The target was a segment of a FIVAR domain-containing protein from Staphylococcus aureus. The site was largely helical, mixing hydrophobic and charged side chains, and the binder, an 81-residue minibinder, met it with its second and third helices.

Target sequence: KVQAAQTKINEAKALLQNKEDNSQLVTSKNNLQSSVNQVPSTTGMTQQSIDNYNAKKREAESEITAAQRVIDNGDATAQLISDEKHRVDNALTALN

Starting binder: SSFREEMEKKLEEAKALPDDLESNKRKVKIHKKIIKALIDYLEKYDDEKALELLERAMKNLVKYREKVAEFIEKEREEASN

Folding the sequences together gives this model.
Amino acid sequence: KVQAAQTKINEAKALLQNKEDNSQLVTSKNNLQSSVNQVPSTTGMTQQSIDNYNAKKREAESEITAAQRVIDNGDATAQLISDEKHRVDNALTALN
Amino acid sequence: SSFREEMEKKLEEAKALPDDLESNKRKVKIHKKIIKALIDYLEKYDDEKALELLERAMKNLVKYREKVAEFIEKEREEASN
Repeated sequence: KVQAAQTKINEAKALLQNKEDNSQLVTSKNNLQSSVNQVPSTTGMTQQSIDNYNAKKREAESEITAAQRVIDNGDATAQLISDEKHRVDNALTALN
Repeated sequence: SSFREEMEKKLEEAKALPDDLESNKRKVKIHKKIIKALIDYLEKYDDEKALELLERAMKNLVKYREKVAEFIEKEREEASN
């Protein structure tokens, strides 16, 4: 009984310190931000190609904002962090 | 005991809050405070009823964290459309 109570107390302490590892999301967001900050040369591009790039840049900027919300959320679940990282990585691929 | 009555009251007050993003964020905060208080209490006193309250608060915290995540995803989907 005493061991069961201490086990539950320890589980509760771990639950309160539920800081899911968001370091890979931070790295992914910073990589996307860096790509967004680089302005490509449009020399030799069609207007269609320029418009496509700008659409992907807008999507990337939206994902950077969304990722920062998840990072700033002290109670984000591992699933939310993983899902946002996936979206950020996809936006980086699309932009590049 | 007065402590257990207070903790039970706080659990019920949180349950009464609406099911929206800001309210569920508030439910998370409330349950974290309840759990901290119950931990401090249970480290000093052997109280089976308080242990039951701790278990309830822990289950609720997990639930409300998940609800916050669900609402964040809903807002993101609306912004994408």

All structures and outcomes here, including every statement about binding, came from computation rather than experiment. Each round mutated the reference, the best binder up to that point.

## Round 1

p.Lys36Arg + p.Lys59Arg + p.Ala69Asp ranked level with the reference and was not kept. Binder Arg36 still lay against target Leu16, and position 59 remained outside the interface. Asp69 retained the contact with target Leu80 and added hydrogen bonds to target Thr77, while binder Val28 lost touch with target Asp75.

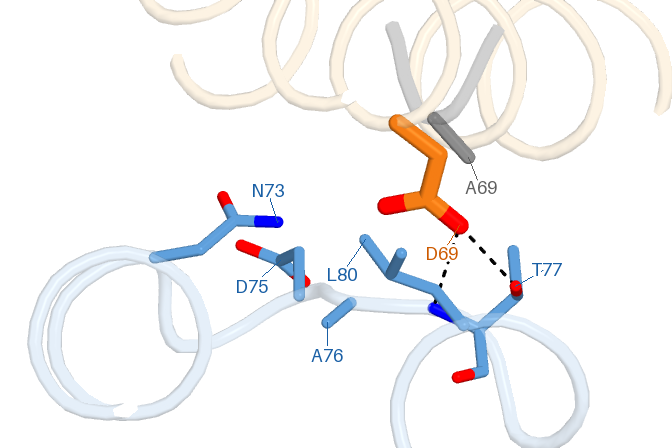
p.Ala69Asp near target Asp75, Thr77 and Leu80, with the old side chain gray, the new one orange and target residues blue. In every panel, a dashed line is a polar contact in that particular model; a bond that most other predictions lack is treated as absent in the text.

## Round 2

p.Glu75Lys left the ranking essentially unchanged and was dropped. On helix 3, a salt bridge to target Arg69 became a simple contact, and binder Ile72 reached target Asn73. The bridge appeared dispensable.

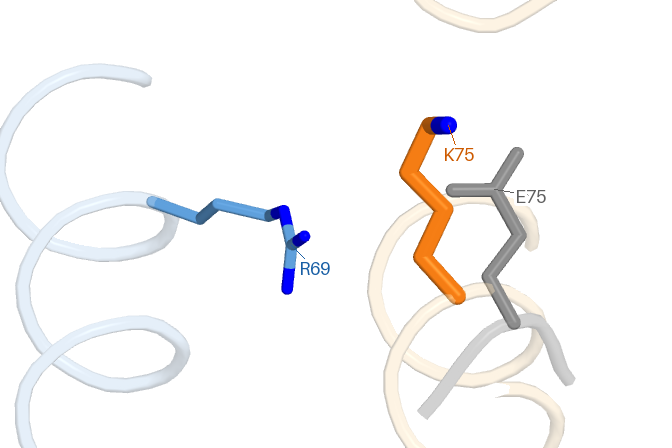
p.Glu75Lys beside target Arg69.

## Round 3

p.Glu55Ile ranked alongside the reference, which stood. Both side chains rested against target Lys8, whose long aliphatic stem can accommodate a hydrophobic neighbor.

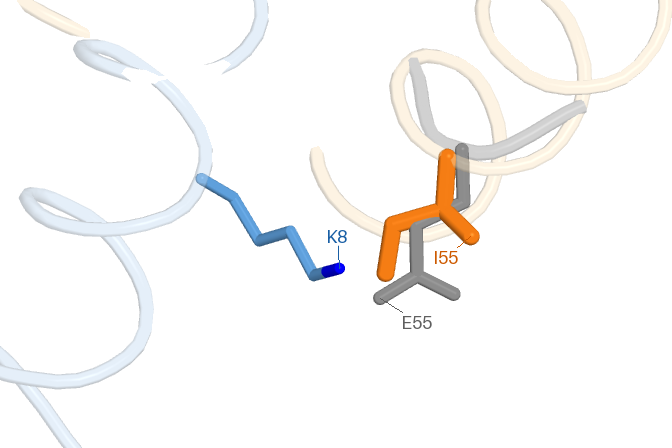
p.Glu55Ile beside target Lys8.

## Round 4

p.Glu73Gln ranked higher and became the reference. On helix 3, Glu73 had touched target Leu80 and formed a salt bridge with Arg87, but sat near the like-charged target Glu84. Neutral Gln73 contacted target Asp83 instead, and binder Lys32 nestled against target Asp75. Relief of repulsion probably outweighed the lost bridge.

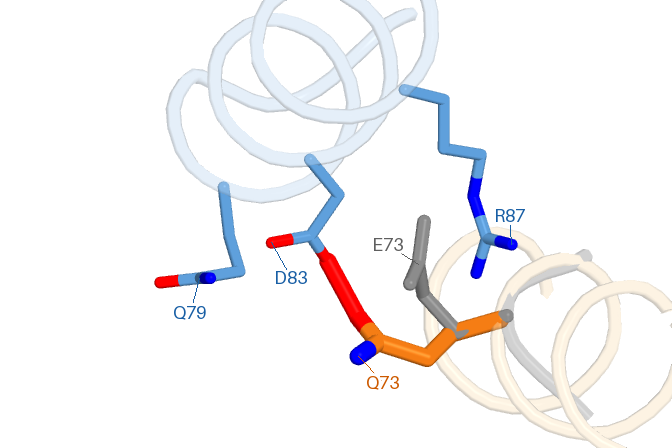
p.Glu73Gln with target Gln79, Asp83 and Arg87, the old binder superposed on the new pose.

## Round 5

With p.Leu42Val the ranking held steady, and the mutation was not retained. The shorter helix 2 side chain still reached target Ile9. Binder Leu51 and Leu54 slipped off target Lys8, and Lys32 loosened against target Asp75, at no evident cost.

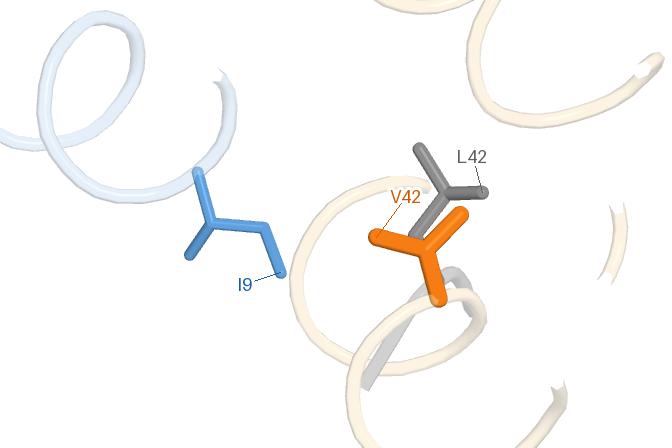
p.Leu42Val beside target Ile9.

## Round 6

p.Ile35Phe + p.Ile39Leu + p.Arg65Lys ranked far lower and was discarded. The complex could not be placed reliably, so new contacts were unknown. Previously, binder Ile35 had covered target Leu16, and Ile39 target Ala12 and Lys13. Binder Arg65 had bridged target Asp75 and the Leu15 backbone, a task suited to its branched guanidinium group. Any of these mutations could have been responsible.

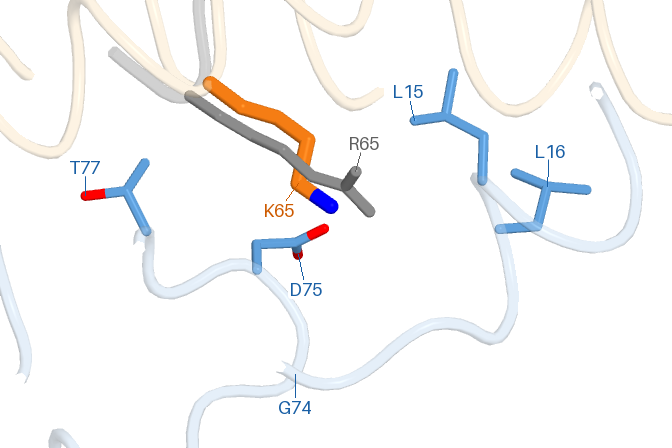
p.Arg65Lys with target Leu15, Leu16 and Asp75, the variant superposed on the earlier design's pose.

## Round 7

p.Lys15Glu + p.Lys36His + p.Glu55Asp ranked higher, and all three were carried forward. Binder position 15, on helix 1, stayed clear of the target, and His36 preserved the contact with target Leu16. Asp55 formed a salt bridge with target Lys8, which Glu55 had merely touched. That pairing was a plausible contributor, but was not tested alone.

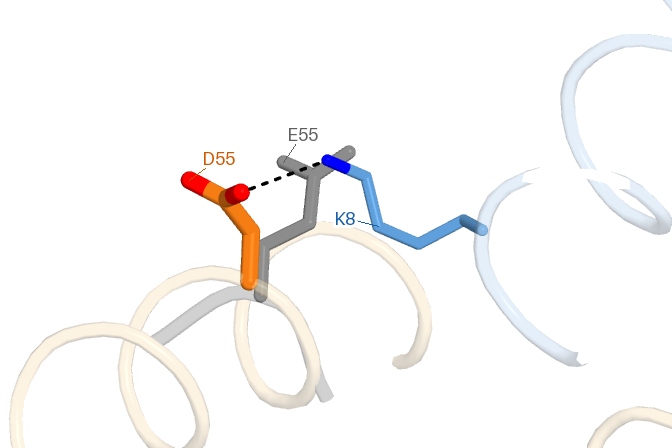
p.Glu55Asp beside target Lys8.

## Round 8

p.Leu61Tyr ranked far below the reference and was rejected. Tyr61 kept leucine's contact with target Leu15 and added a hydrogen bond to target Asp75. However, binder Arg65 traded its Asp75 salt bridge and Leu15 backbone bond for backbone bonds to target Asp75 and Ala76. Binder Gln73 also lost a hydrogen bond it had by then formed with target Arg87. The larger side chain seemed to displace Arg65.

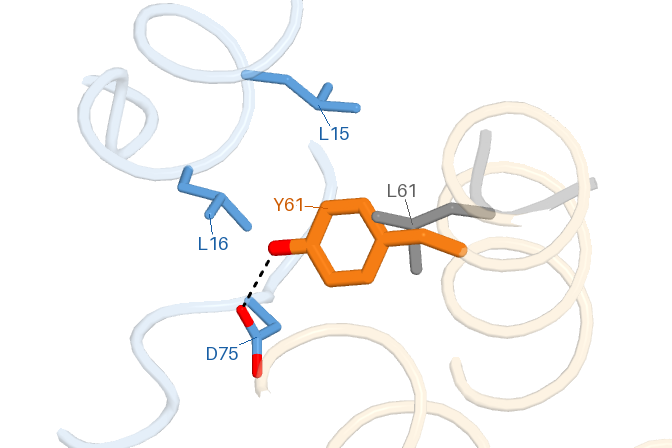
p.Leu61Tyr with target Leu15, Leu16 and Asp75.

## Round 9

p.Glu43Lys ranked lower and was set aside. On helix 2, Glu43 had touched target Ile9 and paired with Lys13. Lysine lost both interactions and put a positive charge beside target Lys13, a likely penalty that a new hydrogen bond from binder Gln73 to target Asp83 did not offset.

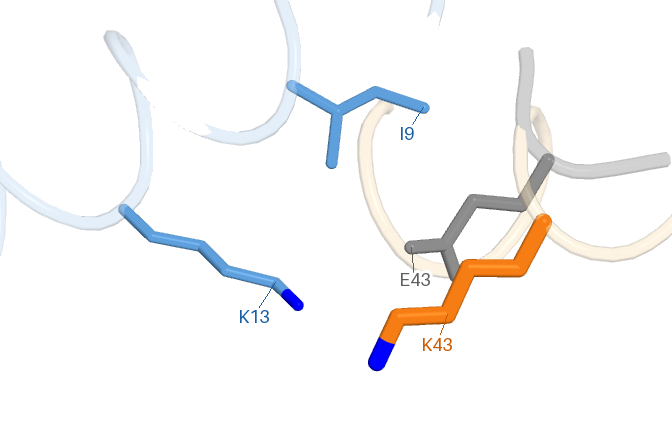
p.Glu43Lys with target Ile9 and Lys13.

## Round 10

p.Arg4Asp + p.Val28Ile + p.Phe71Asn ranked above the reference and replaced it. Binder positions 4 and 71 made no lasting target contact before or after, and Ile28 leaned on target Asp75 as valine had. The contacts did not explain the gain.

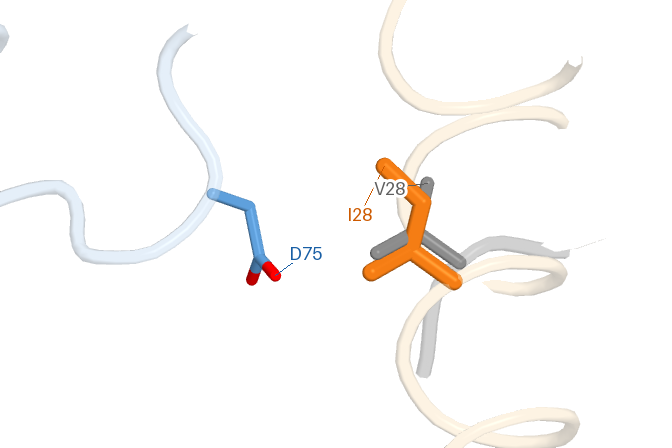
p.Val28Ile beside target Asp75.

## Round 11

The ranking fell sharply with p.Ile35Pro + p.His36Gly + p.Ala69Gly, which was discarded. Binder Pro35 still touched target Leu16, but Gly36 no longer did, and Gly69 only grazed target Leu80. Binder Ile39 shifted from target Ala12 to Ile9, and Leu54 and Met58 left target Lys8. Proline and glycine both destabilize helices, which may have compounded the lost packing.

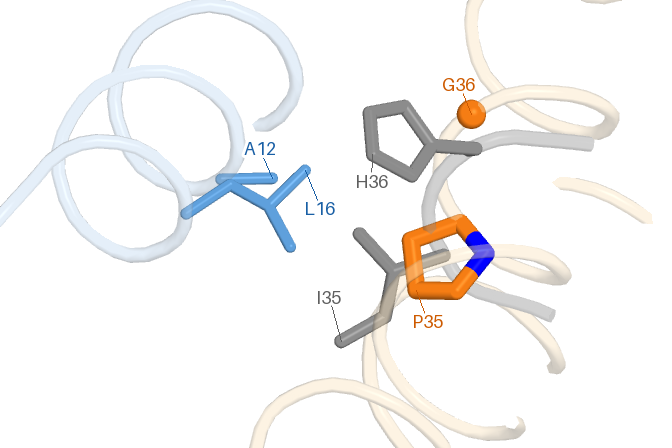
p.Ile35Pro + p.His36Gly with target Ala12 and Leu16.

## Round 12

p.Ile28His ranked much lower and was not kept. His28 maintained contact with target Asp75 and added a hydrogen bond to it, but binder Arg65 lost its salt bridge to that residue. As in round 8, a new partner for Asp75 apparently cost a more valuable one.

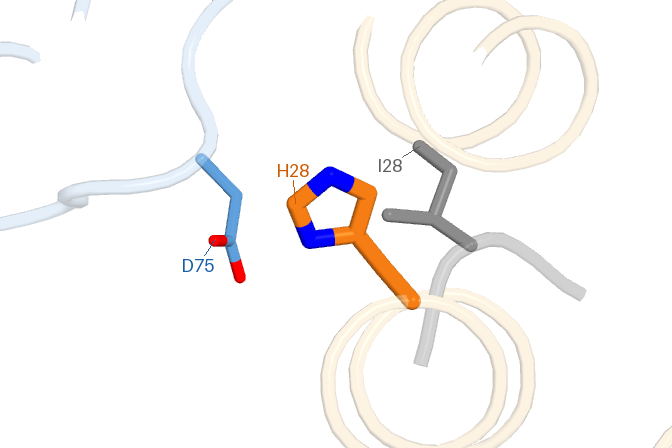
p.Ile28His beside target Asp75.

## Round 13

p.Leu42Phe + p.Leu51Met + p.Gln73Leu made no real difference to the ranking, and the reference stood. Binder Phe42 still met target Ile9, and Met51 target Ala5 and Lys8. Leu73 exchanged the hydrogen bond to target Arg87 for contacts with Gln79, Leu80 and Asp83, while binder Ala69 moved from target Leu80 to Thr77. These positions appeared tolerant of varied hydrophobic shapes.

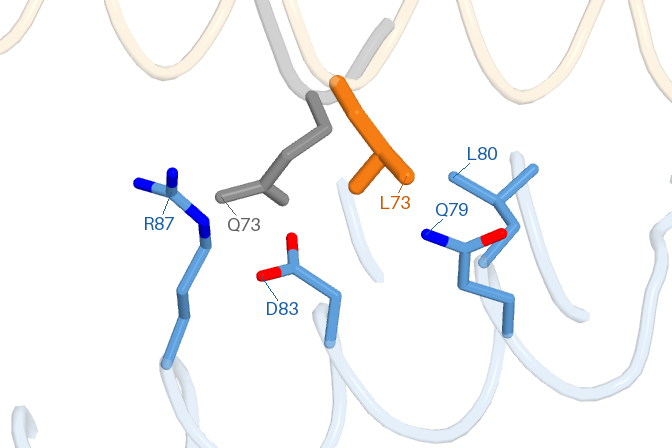
p.Gln73Leu with target Gln79, Leu80, Asp83 and Arg87.

## Round 14

p.Arg76Val ranked far lower and was rejected. Late in helix 3, Arg76 had formed salt bridges with target Glu63 and Glu84 while lying against the like-charged Arg87. Short, uncharged Val76 reached only target Ala66, and binder Gln73 lost its bond to target Arg87. A salt bridge from binder Glu75 to target Arg69 did not compensate, suggesting that Arg76 anchored this end.

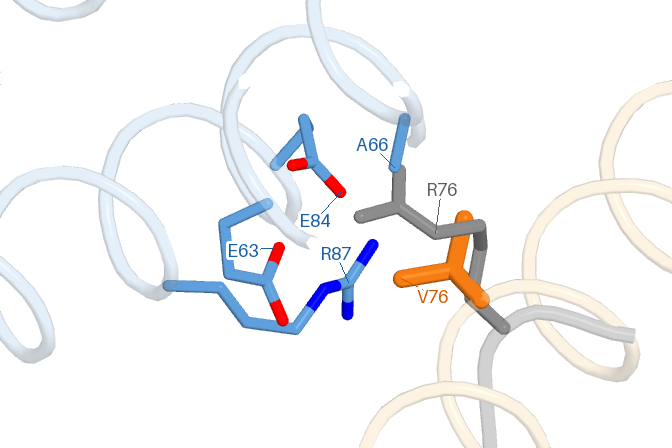
p.Arg76Val with target Glu63, Ala66, Glu84 and Arg87, the old binder superposed on the new pose.

## Round 15

p.Glu43Phe + p.Glu66Arg + p.Gln73Ala ranked on a par with the reference and was dropped. Binder Phe43 gave up target Ile9 and Lys13, position 66 still only brushed target Thr77, and Ala73 lost the bond to target Arg87, scarcely reaching Asp83. Unless the mutations offset one another, neither the bridge nor the bond was essential, and round 9 mainly reflected repulsion.

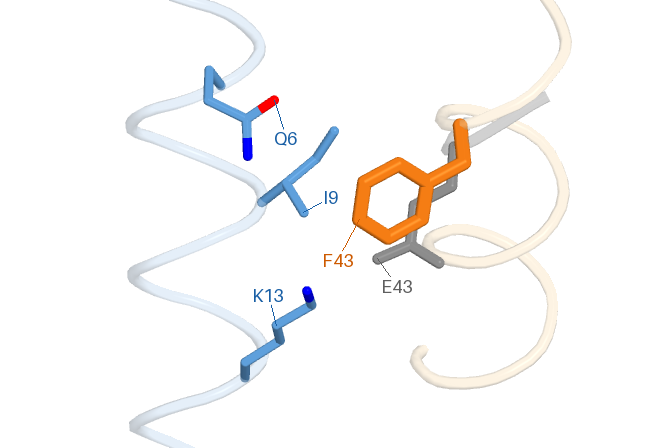
p.Glu43Phe with target Gln6, Ile9 and Lys13.

## Round 16

p.Leu61Arg ranked far beneath the reference and was discarded. Arg61 still touched target Leu15 but took over the salt bridge to Asp75. Binder Arg65 lost that bridge and its Leu15 backbone bond, shifting toward target Ala76 and Thr77, and binder Val62 left target Leu15. The resemblance to round 8 again implicated displacement of Arg65.

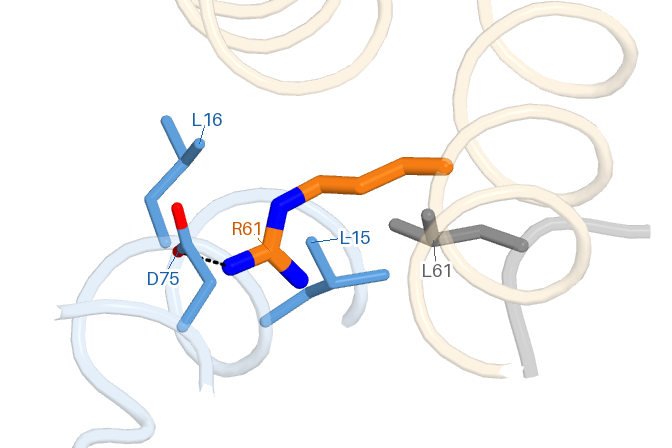
p.Leu61Arg with target Leu15, Leu16 and Asp75.

## Round 17

p.His36Ile + p.Met58Ala + p.Ala69Glu ranked much lower and was not retained. Binder Ile36 stayed on target Leu16, and Glu69 hydrogen-bonded to target Thr77, like the aspartate tolerated in round 1. Met58 had spanned target Lys8, Glu11, Ala12 and Leu15, whereas alanine hardly reached Leu15. Binder Leu54 and Leu61 also lost target Lys8 and Leu15, respectively. A cavity at position 58 was the likeliest cause, though it was not isolated.

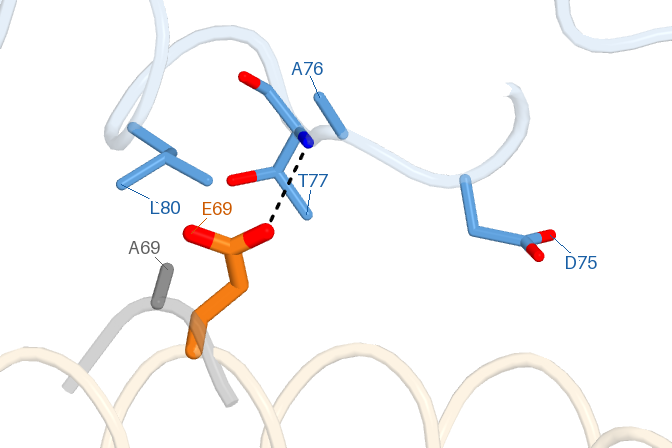
p.Ala69Glu with target Asp75, Ala76, Thr77 and Leu80.

## Round 18

p.Leu54Ile neither raised nor lowered the ranking appreciably, and the reference was unchanged. The branched helix 3 side chain lost target Ile9 but kept Lys8 and Ala12, which apparently sufficed.

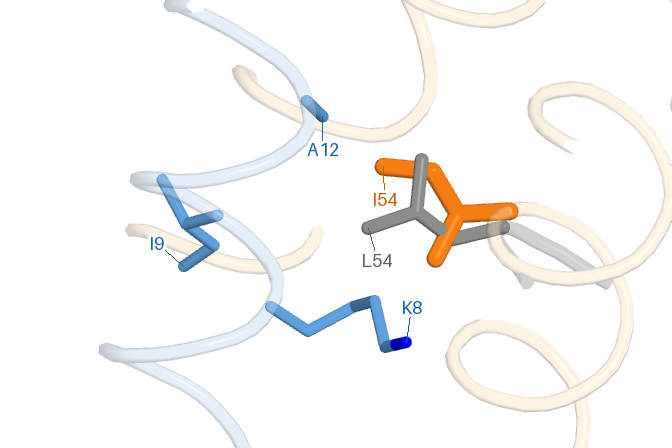
p.Leu54Ile with target Lys8, Ile9 and Ala12.

## Final design and target preferences

The best design was the round 10 reference, carrying p.Arg4Asp + p.Lys15Glu + p.Val28Ile + p.Lys36His + p.Glu55Asp + p.Phe71Asn + p.Glu73Gln. It ranked far higher than the start, and its interface was predicted with confidence.

Final binder: SSFDEEMEKKLEEAEALPDDLESNKRKIKIHKKIIHALIDYLEKYDDEKALELLDRAMKNLVKYREKVAENIQKEREEASN

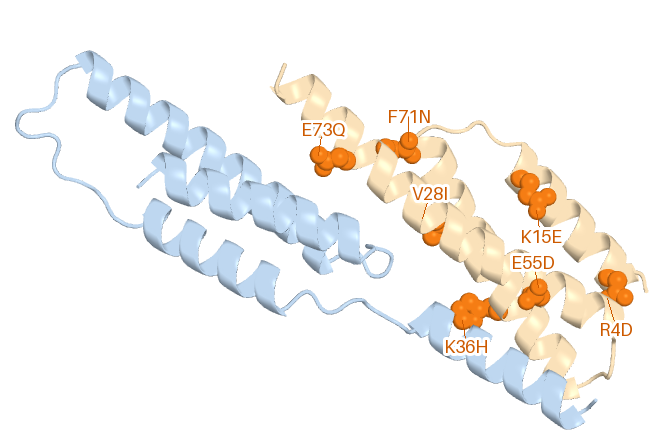
The final complex, with the target pale blue, the binder pale orange and side chains that differ from the start as orange spheres.

The predictions favored hydrophobic coverage of the target's first helix by binder Ile35, Ile39, Leu54, Met58, Leu61 and Val62, centered on target Ala12, Leu15 and Leu16. Binder positions 42 and 51 accepted other hydrophobic residues, while Ala69 and Ile72 covered target Leu80.

They also favored two arginine anchors: binder Arg65, joining target Asp75 to the Leu15 backbone, and binder Arg76, pairing with target Glu63 and Glu84. Binder Lys32 likewise paired with target Asp75, and Asp55 with target Lys8. Binder position 73 was best left uncharged, and positions 28 and 61 aliphatic.

The predictions disfavored side chains that competed with binder Arg65 for target Asp75, a positive charge facing target Lys13, and shortening binder Arg76. Less certainly, because they were tested only in combination, they disfavored truncating binder Met58 and placing proline or glycine in the contacting helices.